Reading a minibinder interface on a UspA domain

A phenylalanine on a loop near the start of the chain is a landmark of this site on a UspA domain-containing protein from Nostocales. The binder is a helical miniprotein of 66 residues. Structures and outcomes alike come from computer prediction, not from laboratory measurement.

Target sequence: MSSPFSGFENTILTFQVADRTYTINAVGNRSLNYQPLIIKAVLKPTTDTSTVNRYANEIQQFAGADGHATLLEGYLVEPQAYPQGIEFLAEADIEIVVVIGKPETGRFKLLPVVQSPYVVAMGIDAITPIRGIFRRN

Starting binder: GFSDEEIFQFLLDVLEQVVKDKGMSKKEFEKIKKEAKKKLKKAKDDSEAKVVIDFLKRLFKKIFNQ

Co-folded model of the target and the binder:
Amino acid sequence: MSSPFSGFENTILTFQVADRTYTINAVGNRSLNYQPLIIKAVLKPTTDTSTVNRYANEIQQFAGADGHATLLEGYLVEPQAYPQGIEFLAEADIEIVVVIGKPETGRFKLLPVVQSPYVVAMGIDAITPIRGIFRRN
Amino acid sequence: GFSDEEIFQFLLDVLEQVVKDKGMSKKEFEKIKKEAKKKLKKAKDDSEAKVVIDFLKRLFKKIFNQ
Repeated sequence: MSSPFSGFENTILTFQVADRTYTINAVGNRSLNYQPLIIKAVLKPTTDTSTVNRYANEIQQFAGADGHATLLEGYLVEPQAYPQGIEFLAEADIEIVVVIGKPETGRFKLLPVVQSPYVVAMGIDAITPIRGIFRRN
Repeated sequence: GFSDEEIFQFLLDVLEQVVKDKGMSKKEFEKIKKEAKKKLKKAKDDSEAKVVIDFLKRLFKKIFNQ
């Protein structure tokens, strides 16, 4: 059971997802515990100018004042639903991005997508679009 | 919109980036695009469209393994 994108993966995304437990530090403050969620994707730069402009503020905010960030788009490789509760605000560590032919690492901020992932999950051979902002380390 | 054509065009865009990075000439890639588009036009259903996608998979692996 493979998607049409199987064999094209060029990106490994590692999201940190809260696991509903917490750790109490030495001063009594609580912090949530997280577990990694590893997702393979095929991504390319977003080249449509109107789409890039739509996210210009988010791109600048994620890049910072002196940084550079790239809007990426594509699809998940495996038929996996987005974890409910990420709410499109999750950040990921990117171990490998081969969009330009060299492995890169950095940070990936997941953006909301227009198409509902719930329709995809009911299809089993899901085509799950993904969009995010990549900042190189 | 998840038509076979949309998936096909996205995969071609990905391949184009890889080809540029590996130094394949624009002429060589245009030949590959024409061949893949010709194969897609011959496809009559989702099964035959999968054959075109499998062709692109083999090409992708060949380019990445070089």

At the outset, the binder's first helix lies across target Phe5, Val42, Lys44 and Tyr75, while its third helix meets the landmark, target Phe8. Every substitution is made in the binder, and each step is compared with the working design, the best one so far.

1. Q: Binder Phe10, in the first helix, rests against target Phe5, Val42, Lys44, Gly74 and Tyr75. What does changing phenylalanine 10 to leucine do? A: It is predicted to destabilize the complex, and no reliable binding arrangement emerges. Leucine is still hydrophobic, but it probably cannot span this patch as a broad, flat ring does. Phe10 stays.

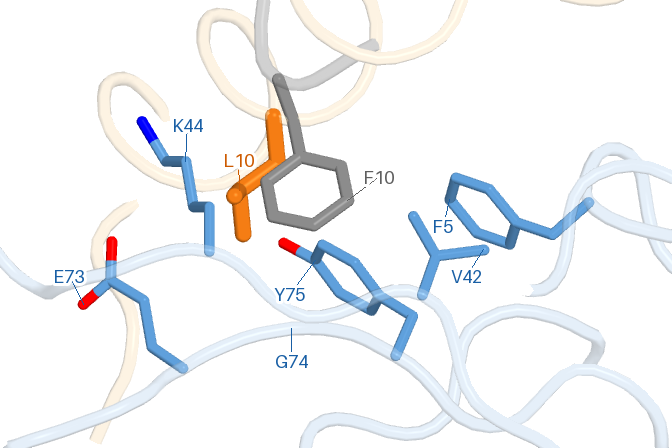
Phenylalanine 10 to leucine near target Phe5, Val42, Lys44 and Tyr75, with the old side chain gray, the new one orange and target residues blue. The close-ups each come from a single predicted structure, whose polar contacts are dashed; the text counts only contacts that most of the models share.

2. Q: Binder Lys57, in the third helix, hydrogen-bonds to the backbone of target Ser6 and lies against Ser6 and Phe8. What follows from lysine 57 to tyrosine? A: Predicted binding is about the same. Tyrosine contacts target Gly7 and Phe8 without the hydrogen bond, the binder shifts, and its Phe2 leaves target Tyr75 and Ile127. Ring packing may offset those losses. The substitution is not kept.

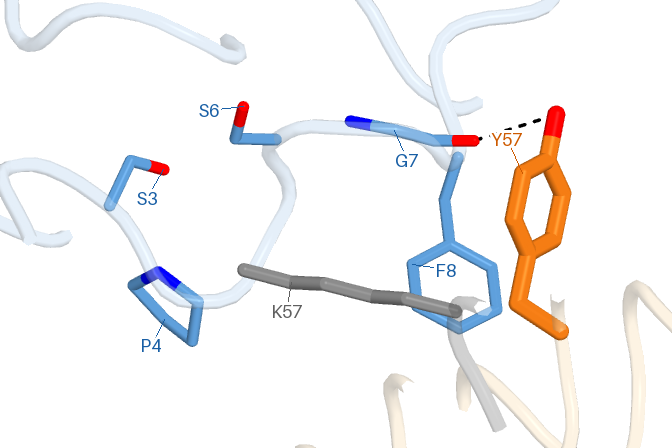
Lysine 57 to tyrosine beside target Ser6, Gly7 and Phe8.

3. Q: Binder Asp13, in the first helix, sits against target Lys44. How does aspartate 13 to tyrosine fare? A: The variant is a poorer predicted binder, with no dependable placement on the target. A bulky neutral ring likely suits the neighboring positive lysine less well than a small acid does. Asp13 stays.

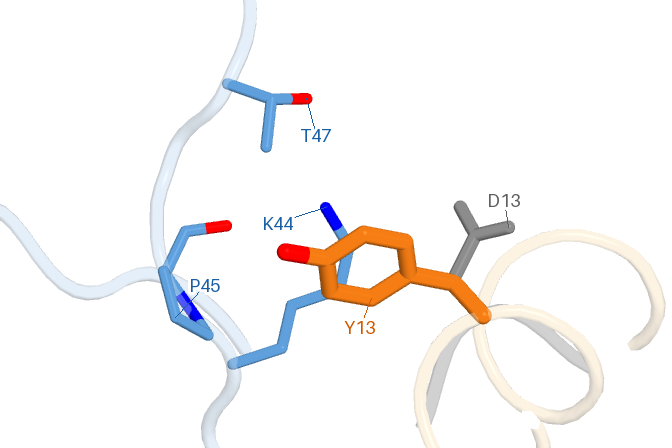
Aspartate 13 to tyrosine, overlaid on the earlier pose near target Lys44, Pro45 and Thr47.

4. Q: What happens with phenylalanine 10 to serine, at the binder position covering target Phe5, Val42, Lys44, Gly74 and Tyr75? A: The design is predicted to bind worse and cannot be placed with confidence. A small polar side chain presumably leaves this largely nonpolar patch uncovered. The substitution is dropped.

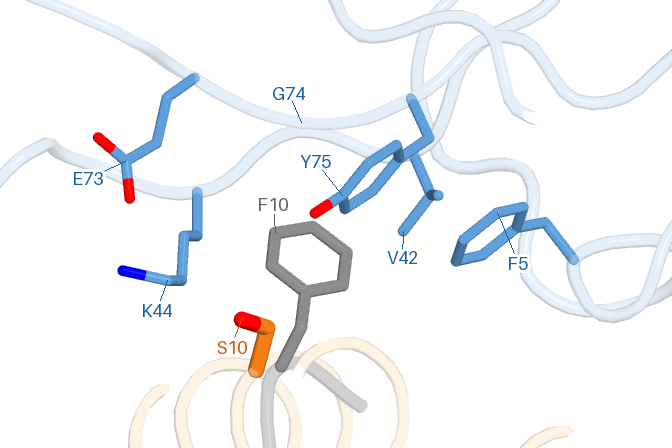
Phenylalanine 10 to serine, overlaid on the earlier pose near target Phe5, Val42, Lys44 and Tyr75.

5. Q: Binder Leu11, in the first helix, touches both Phe5 and Phe8 of the target. What comes of leucine 11 to methionine? A: It is predicted to destabilize the complex, and the binder's position becomes uncertain. Compact, branched leucine may fit against these rings better than a longer, more flexible chain. Leu11 stays.

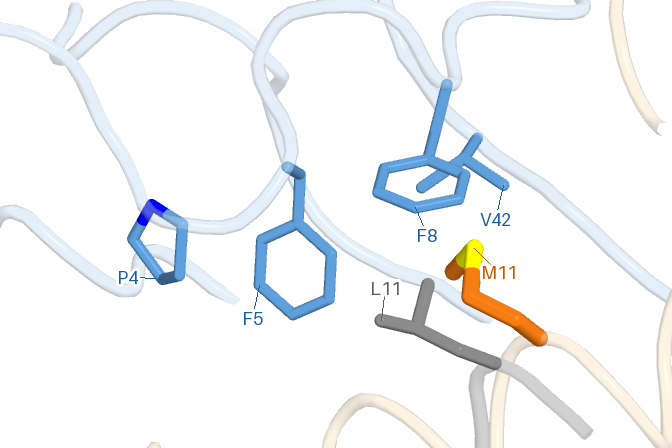
Leucine 11 to methionine among target Pro4, Phe5, Phe8 and Val42.

6. Q: Binder Asp4, early in the first helix, has no consistent contact with the target. What is the effect of aspartate 4 to tyrosine? A: The variant is predicted to bind better and becomes the working design. Tyrosine makes no consistent contact either, but the binder shifts: its Lys57 gains a hydrogen bond to the backbone of target Ser3, while its Ile7 leaves target Pro4. The benefit may be indirect, and the contacts do not settle its cause.

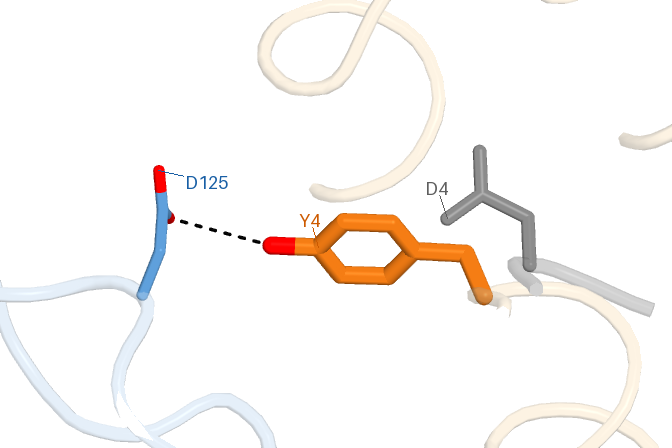
Aspartate 4 to tyrosine, shown with target Asp125.

7. Q: Binder Val18, in the first helix, only grazes target Val98. What does valine 18 to leucine bring? A: It is predicted to stabilize the complex and is carried forward. Leucine merely brushes target Gly101, so the contacts explain little. It generally favors helices more than valine does, which might steady the binder itself.

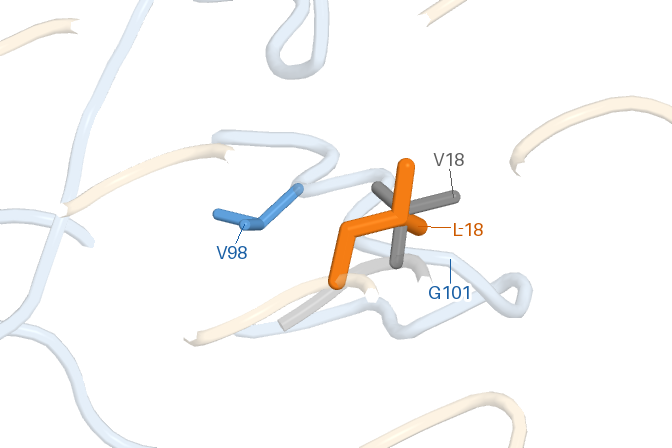
Valine 18 to leucine near target Val98 and Gly101.

8. Q: In the binder's first helix, Glu6 lightly touches target Tyr75 and Tyr118, and Leu18 brushes target Gly101; Asp46, in the third helix, has no lasting contact. How do glutamate 6 to phenylalanine, leucine 18 to phenylalanine and aspartate 46 to glutamate fare together? A: The result is a poorer predicted binder and is set aside. Binder Phe6 meets target Tyr118 and binder Phe18 meets target Val99, while Glu46 makes no lasting contact. Binder Tyr4 loses a contact with target Met122 that the working design shows by this point. Added packing does not guarantee a gain, and no single substitution can be blamed.

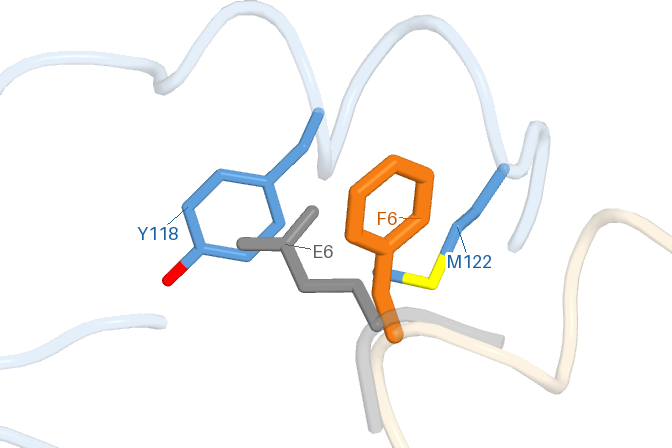
Glutamate 6 to phenylalanine near target Tyr118 and Met122, with the old binder overlaid on the new pose.

9. Q: The working design now carries Tyr4 and Leu18, and its Phe10 still covers target Phe5, Val42, Lys44, Gly74 and Tyr75. What does phenylalanine 10 to leucine do here? A: This variant is predicted to bind far worse, again without a trustworthy pose. The gains elsewhere apparently cannot stand in for the ring, so Phe10 stays.

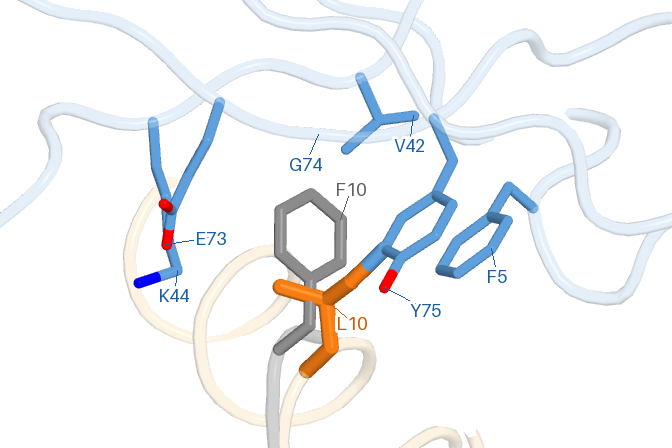
Phenylalanine 10 to leucine near target Phe5, Val42, Lys44, Gly74 and Tyr75.

10. Q: Binder Ser3, in the opening loop, grazes target Tyr118 and Ala121. In the first helix, binder Val14 rests on target Val42 and Lys44, and binder Asp21 now just reaches target Ile100. What follows from serine 3 to tyrosine, valine 14 to threonine and aspartate 21 to asparagine? A: The set is predicted to destabilize the complex and is dropped. Binder Tyr3 meets target Ile127, Thr14 only skims target Asn10, Val42, Leu43 and Lys44, and Asn21 still grazes target Ile100. The binder shifts, its Phe64 gaining target Val99 and its Tyr4 losing target Met122. Swapping a methyl for a hydroxyl at position 14 may loosen the packing, though that effect is not isolated.

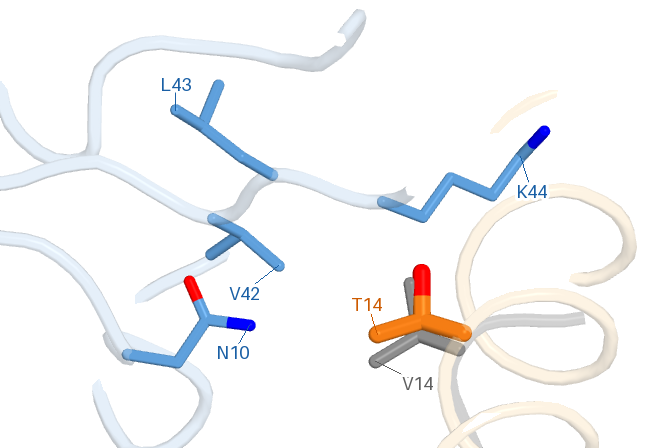
Valine 14 to threonine near target Asn10, Val42, Leu43 and Lys44.

11. Q: With binder Asp13 lying against target Lys44, what does aspartate 13 to glutamate do? A: Predicted binding is essentially unchanged. Glutamate keeps the contact and forms a salt bridge with target Lys44, while binder Tyr4 loses target Met122. Either acid seems to suit the lysine, and the longer one brings no net gain. Asp13 stays.

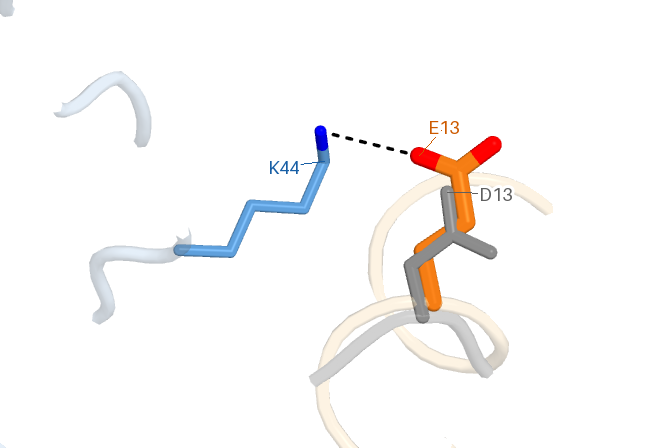
Aspartate 13 to glutamate beside target Lys44.

12. Q: Binder Phe2, in the opening loop, now lacks a stable contact, as does Gln9 in the first helix; Phe64, in the third helix, lies on target Gly101. What comes of phenylalanine 2 to isoleucine, glutamine 9 to glutamate and phenylalanine 64 to tryptophan? A: The combination is a better predicted binder and becomes the working design. Binder Ile2 settles against target Tyr75 and Ile127, and Trp64 against target Asn10 and Val98, while Glu9 has no stable partner. Better hydrophobic coverage at both ends of the site is a plausible reason, but the credit belongs to the group.

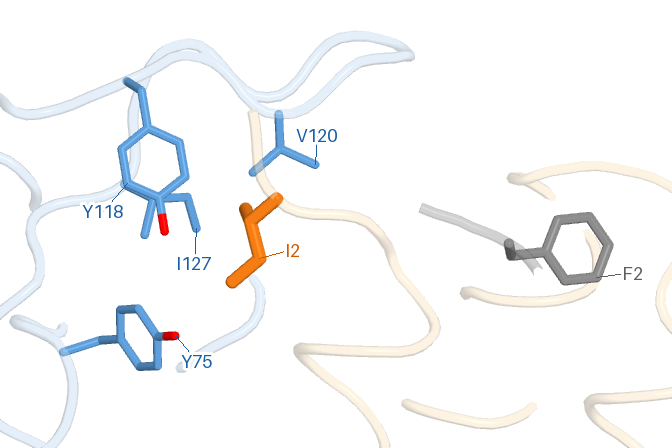
Phenylalanine 2 to isoleucine near target Tyr75, Tyr118, Val120 and Ile127, with the old binder overlaid on the new pose.

13. Q: In the first helix, binder Gln17 grazes target Pro45 and binder Asp21 now lies on target Val98; binder Asp45, in a loop, has no regular contact. How do glutamine 17 to asparagine, aspartate 21 to serine and aspartate 45 to asparagine fare? A: Together they are predicted to stabilize the complex, and all are kept. Binder Asn17 skims target Lys44, Pro45 and Ile100, Ser21 rests on target Ile100, and Asn45 remains without a partner. Removing a charge beside a nonpolar stretch of the target may help, although no substitution is tested alone.

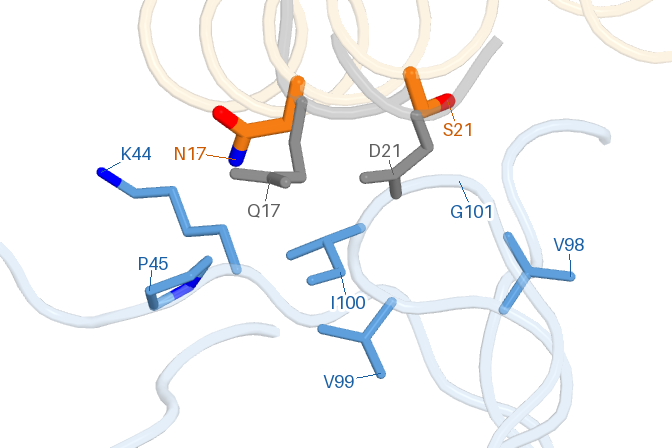
Aspartate 21 to serine and glutamine 17 to asparagine near target Lys44, Pro45, Val98 and Ile100.

14. Q: Binder Phe10 continues to lie on target Phe5, Val42, Lys44, Gly74 and Tyr75. What is the effect of phenylalanine 10 to alanine? A: The variant is a much poorer predicted binder, and no convincing pose is found. Like leucine and serine, alanine probably covers too little of the patch. Phe10 stays.

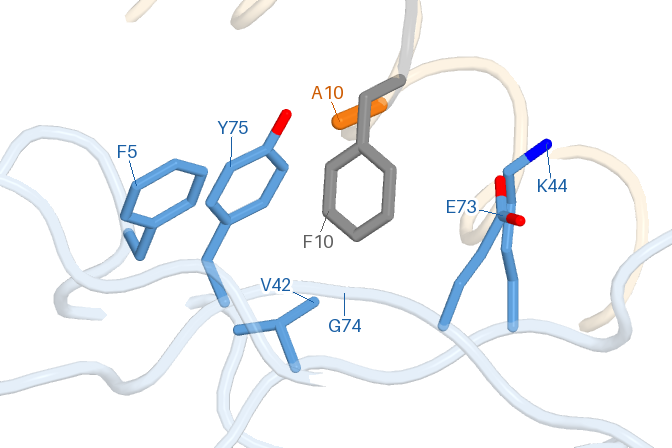
Phenylalanine 10 to alanine, overlaid on the earlier pose near target Phe5, Val42, Lys44 and Tyr75.

15. Q: Binder Val14 sits against target Val42. What happens with valine 14 to alanine? A: The design is predicted to bind far worse and is discarded. Alanine hardly reaches target Val42, and new contacts of binder Tyr4 with target Ile124 and binder Trp64 with target Val99 do not compensate. The missing methyl groups likely leave a gap in the interface.

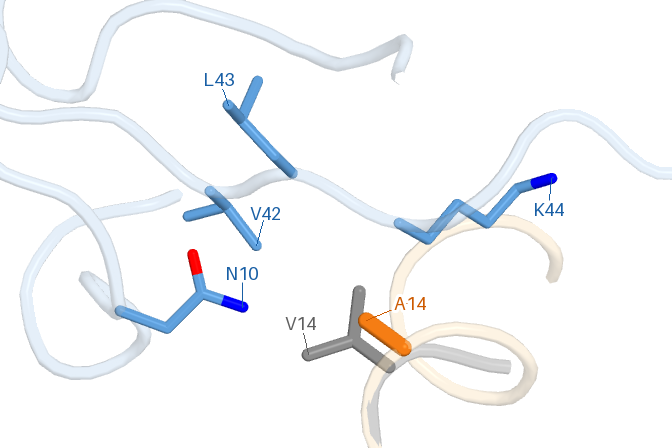
Valine 14 to alanine near target Asn10, Val42, Leu43 and Lys44.

16. Q: Binder Val14 touches target Val42. In the third helix, binder Lys57 lies along target Ser6, Gly7 and Phe8 and hydrogen-bonds to the Ser6 backbone, while binder Phe60 meets target Phe8. What follows from valine 14 to isoleucine, lysine 57 to valine and phenylalanine 60 to valine? A: The set is predicted to destabilize the complex greatly and is not kept. Binder Ile14 retains target Val42 and Val60 retains target Phe8, but Val57 moves to target Pro4 with no hydrogen bond. As the binder shifts, its Lys61 gains target Phe8, its Leu11 and Leu56 lose that ring, and its Ile7 leaves target Pro4. Disrupted packing around target Phe8 is a likely cause, though the substitutions cannot be judged separately.

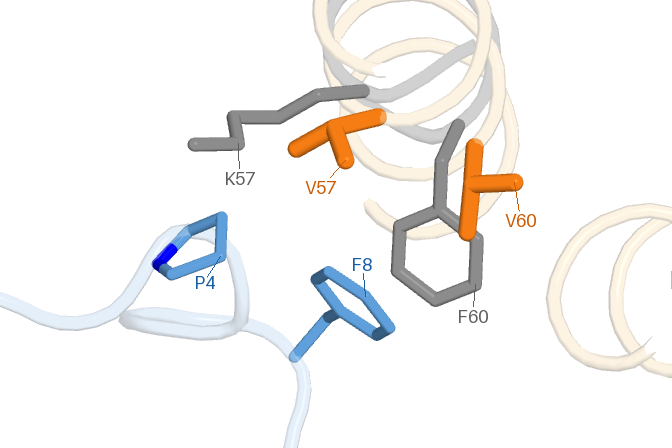
Lysine 57 to valine and phenylalanine 60 to valine near target Pro4 and Phe8, with the old binder overlaid on the new pose.

17. Q: Binder Lys57 runs along target Ser6, Gly7 and Phe8, hydrogen-bonding to the Ser6 backbone. What does lysine 57 to arginine do? A: The variant is predicted to bind better and is adopted. Arginine hydrogen-bonds to the backbone of both target Pro4 and Ser6 while resting on Gly7 and Phe8, and binder Ile53 joins the packing on target Phe8. Its branched guanidinium group can probably bridge the loop's carbonyls more effectively than lysine's amine.

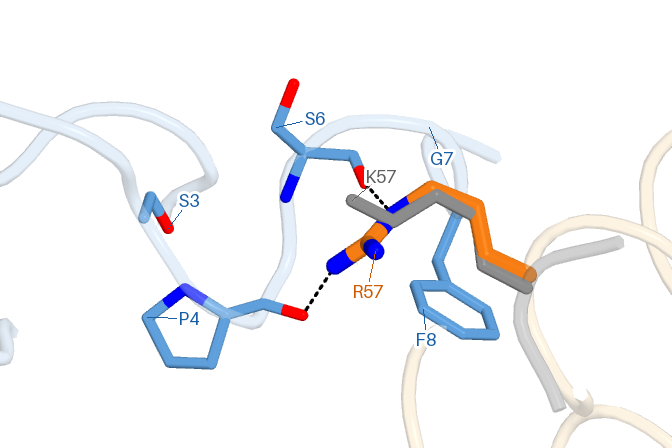
Lysine 57 to arginine beside target Pro4, Ser6, Gly7 and Phe8.

The design from step 17 is the best overall, a far better predicted binder than the start, with a confidently modelled interface. Its new residues are Ile2, Tyr4, Glu9, Asn17, Leu18, Ser21, Asn45, Arg57 and Trp64.

Final binder: GISYEEIFEFLLDVLENLVKSKGMSKKEFEKIKKEAKKKLKKAKNDSEAKVVIDFLRRLFKKIWNQ

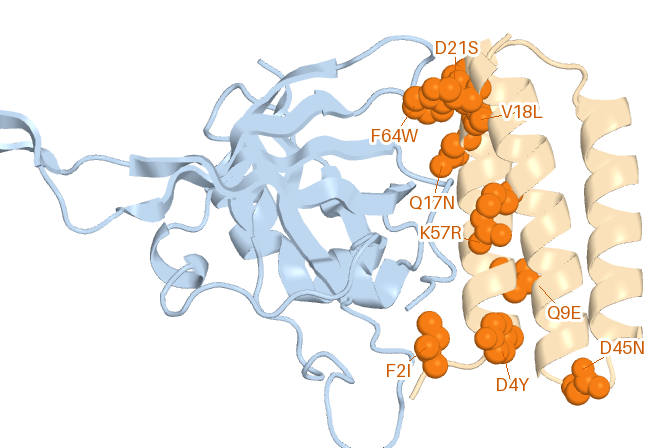
The whole final complex, with the target pale blue, the binder pale orange and side chains that differ from the start as orange spheres.

For this target, the predictions favor a binder with a hydrophobic center: Phe10 spanning target Phe5, Val42, Lys44, Gly74 and Tyr75, Val14 against target Val42, and Leu11 against target Phe5 and Phe8. Binder Ile53, Leu56 and Phe60 also surround target Phe8. The favored polar partners are an acid at binder position 13 for target Lys44 and arginine at 57 for the target's loop backbone. Binder Ile2, Ser21 and Trp64 line the edges, with support only from grouped substitutions, while Tyr4 and Leu18 help for reasons the contacts leave unclear.

The predictions argue against smaller, nonaromatic side chains at binder position 10, methionine at 11, tyrosine at 13 and alanine at 14. Less directly, they also disfavor shrinking the side chains around target Phe8.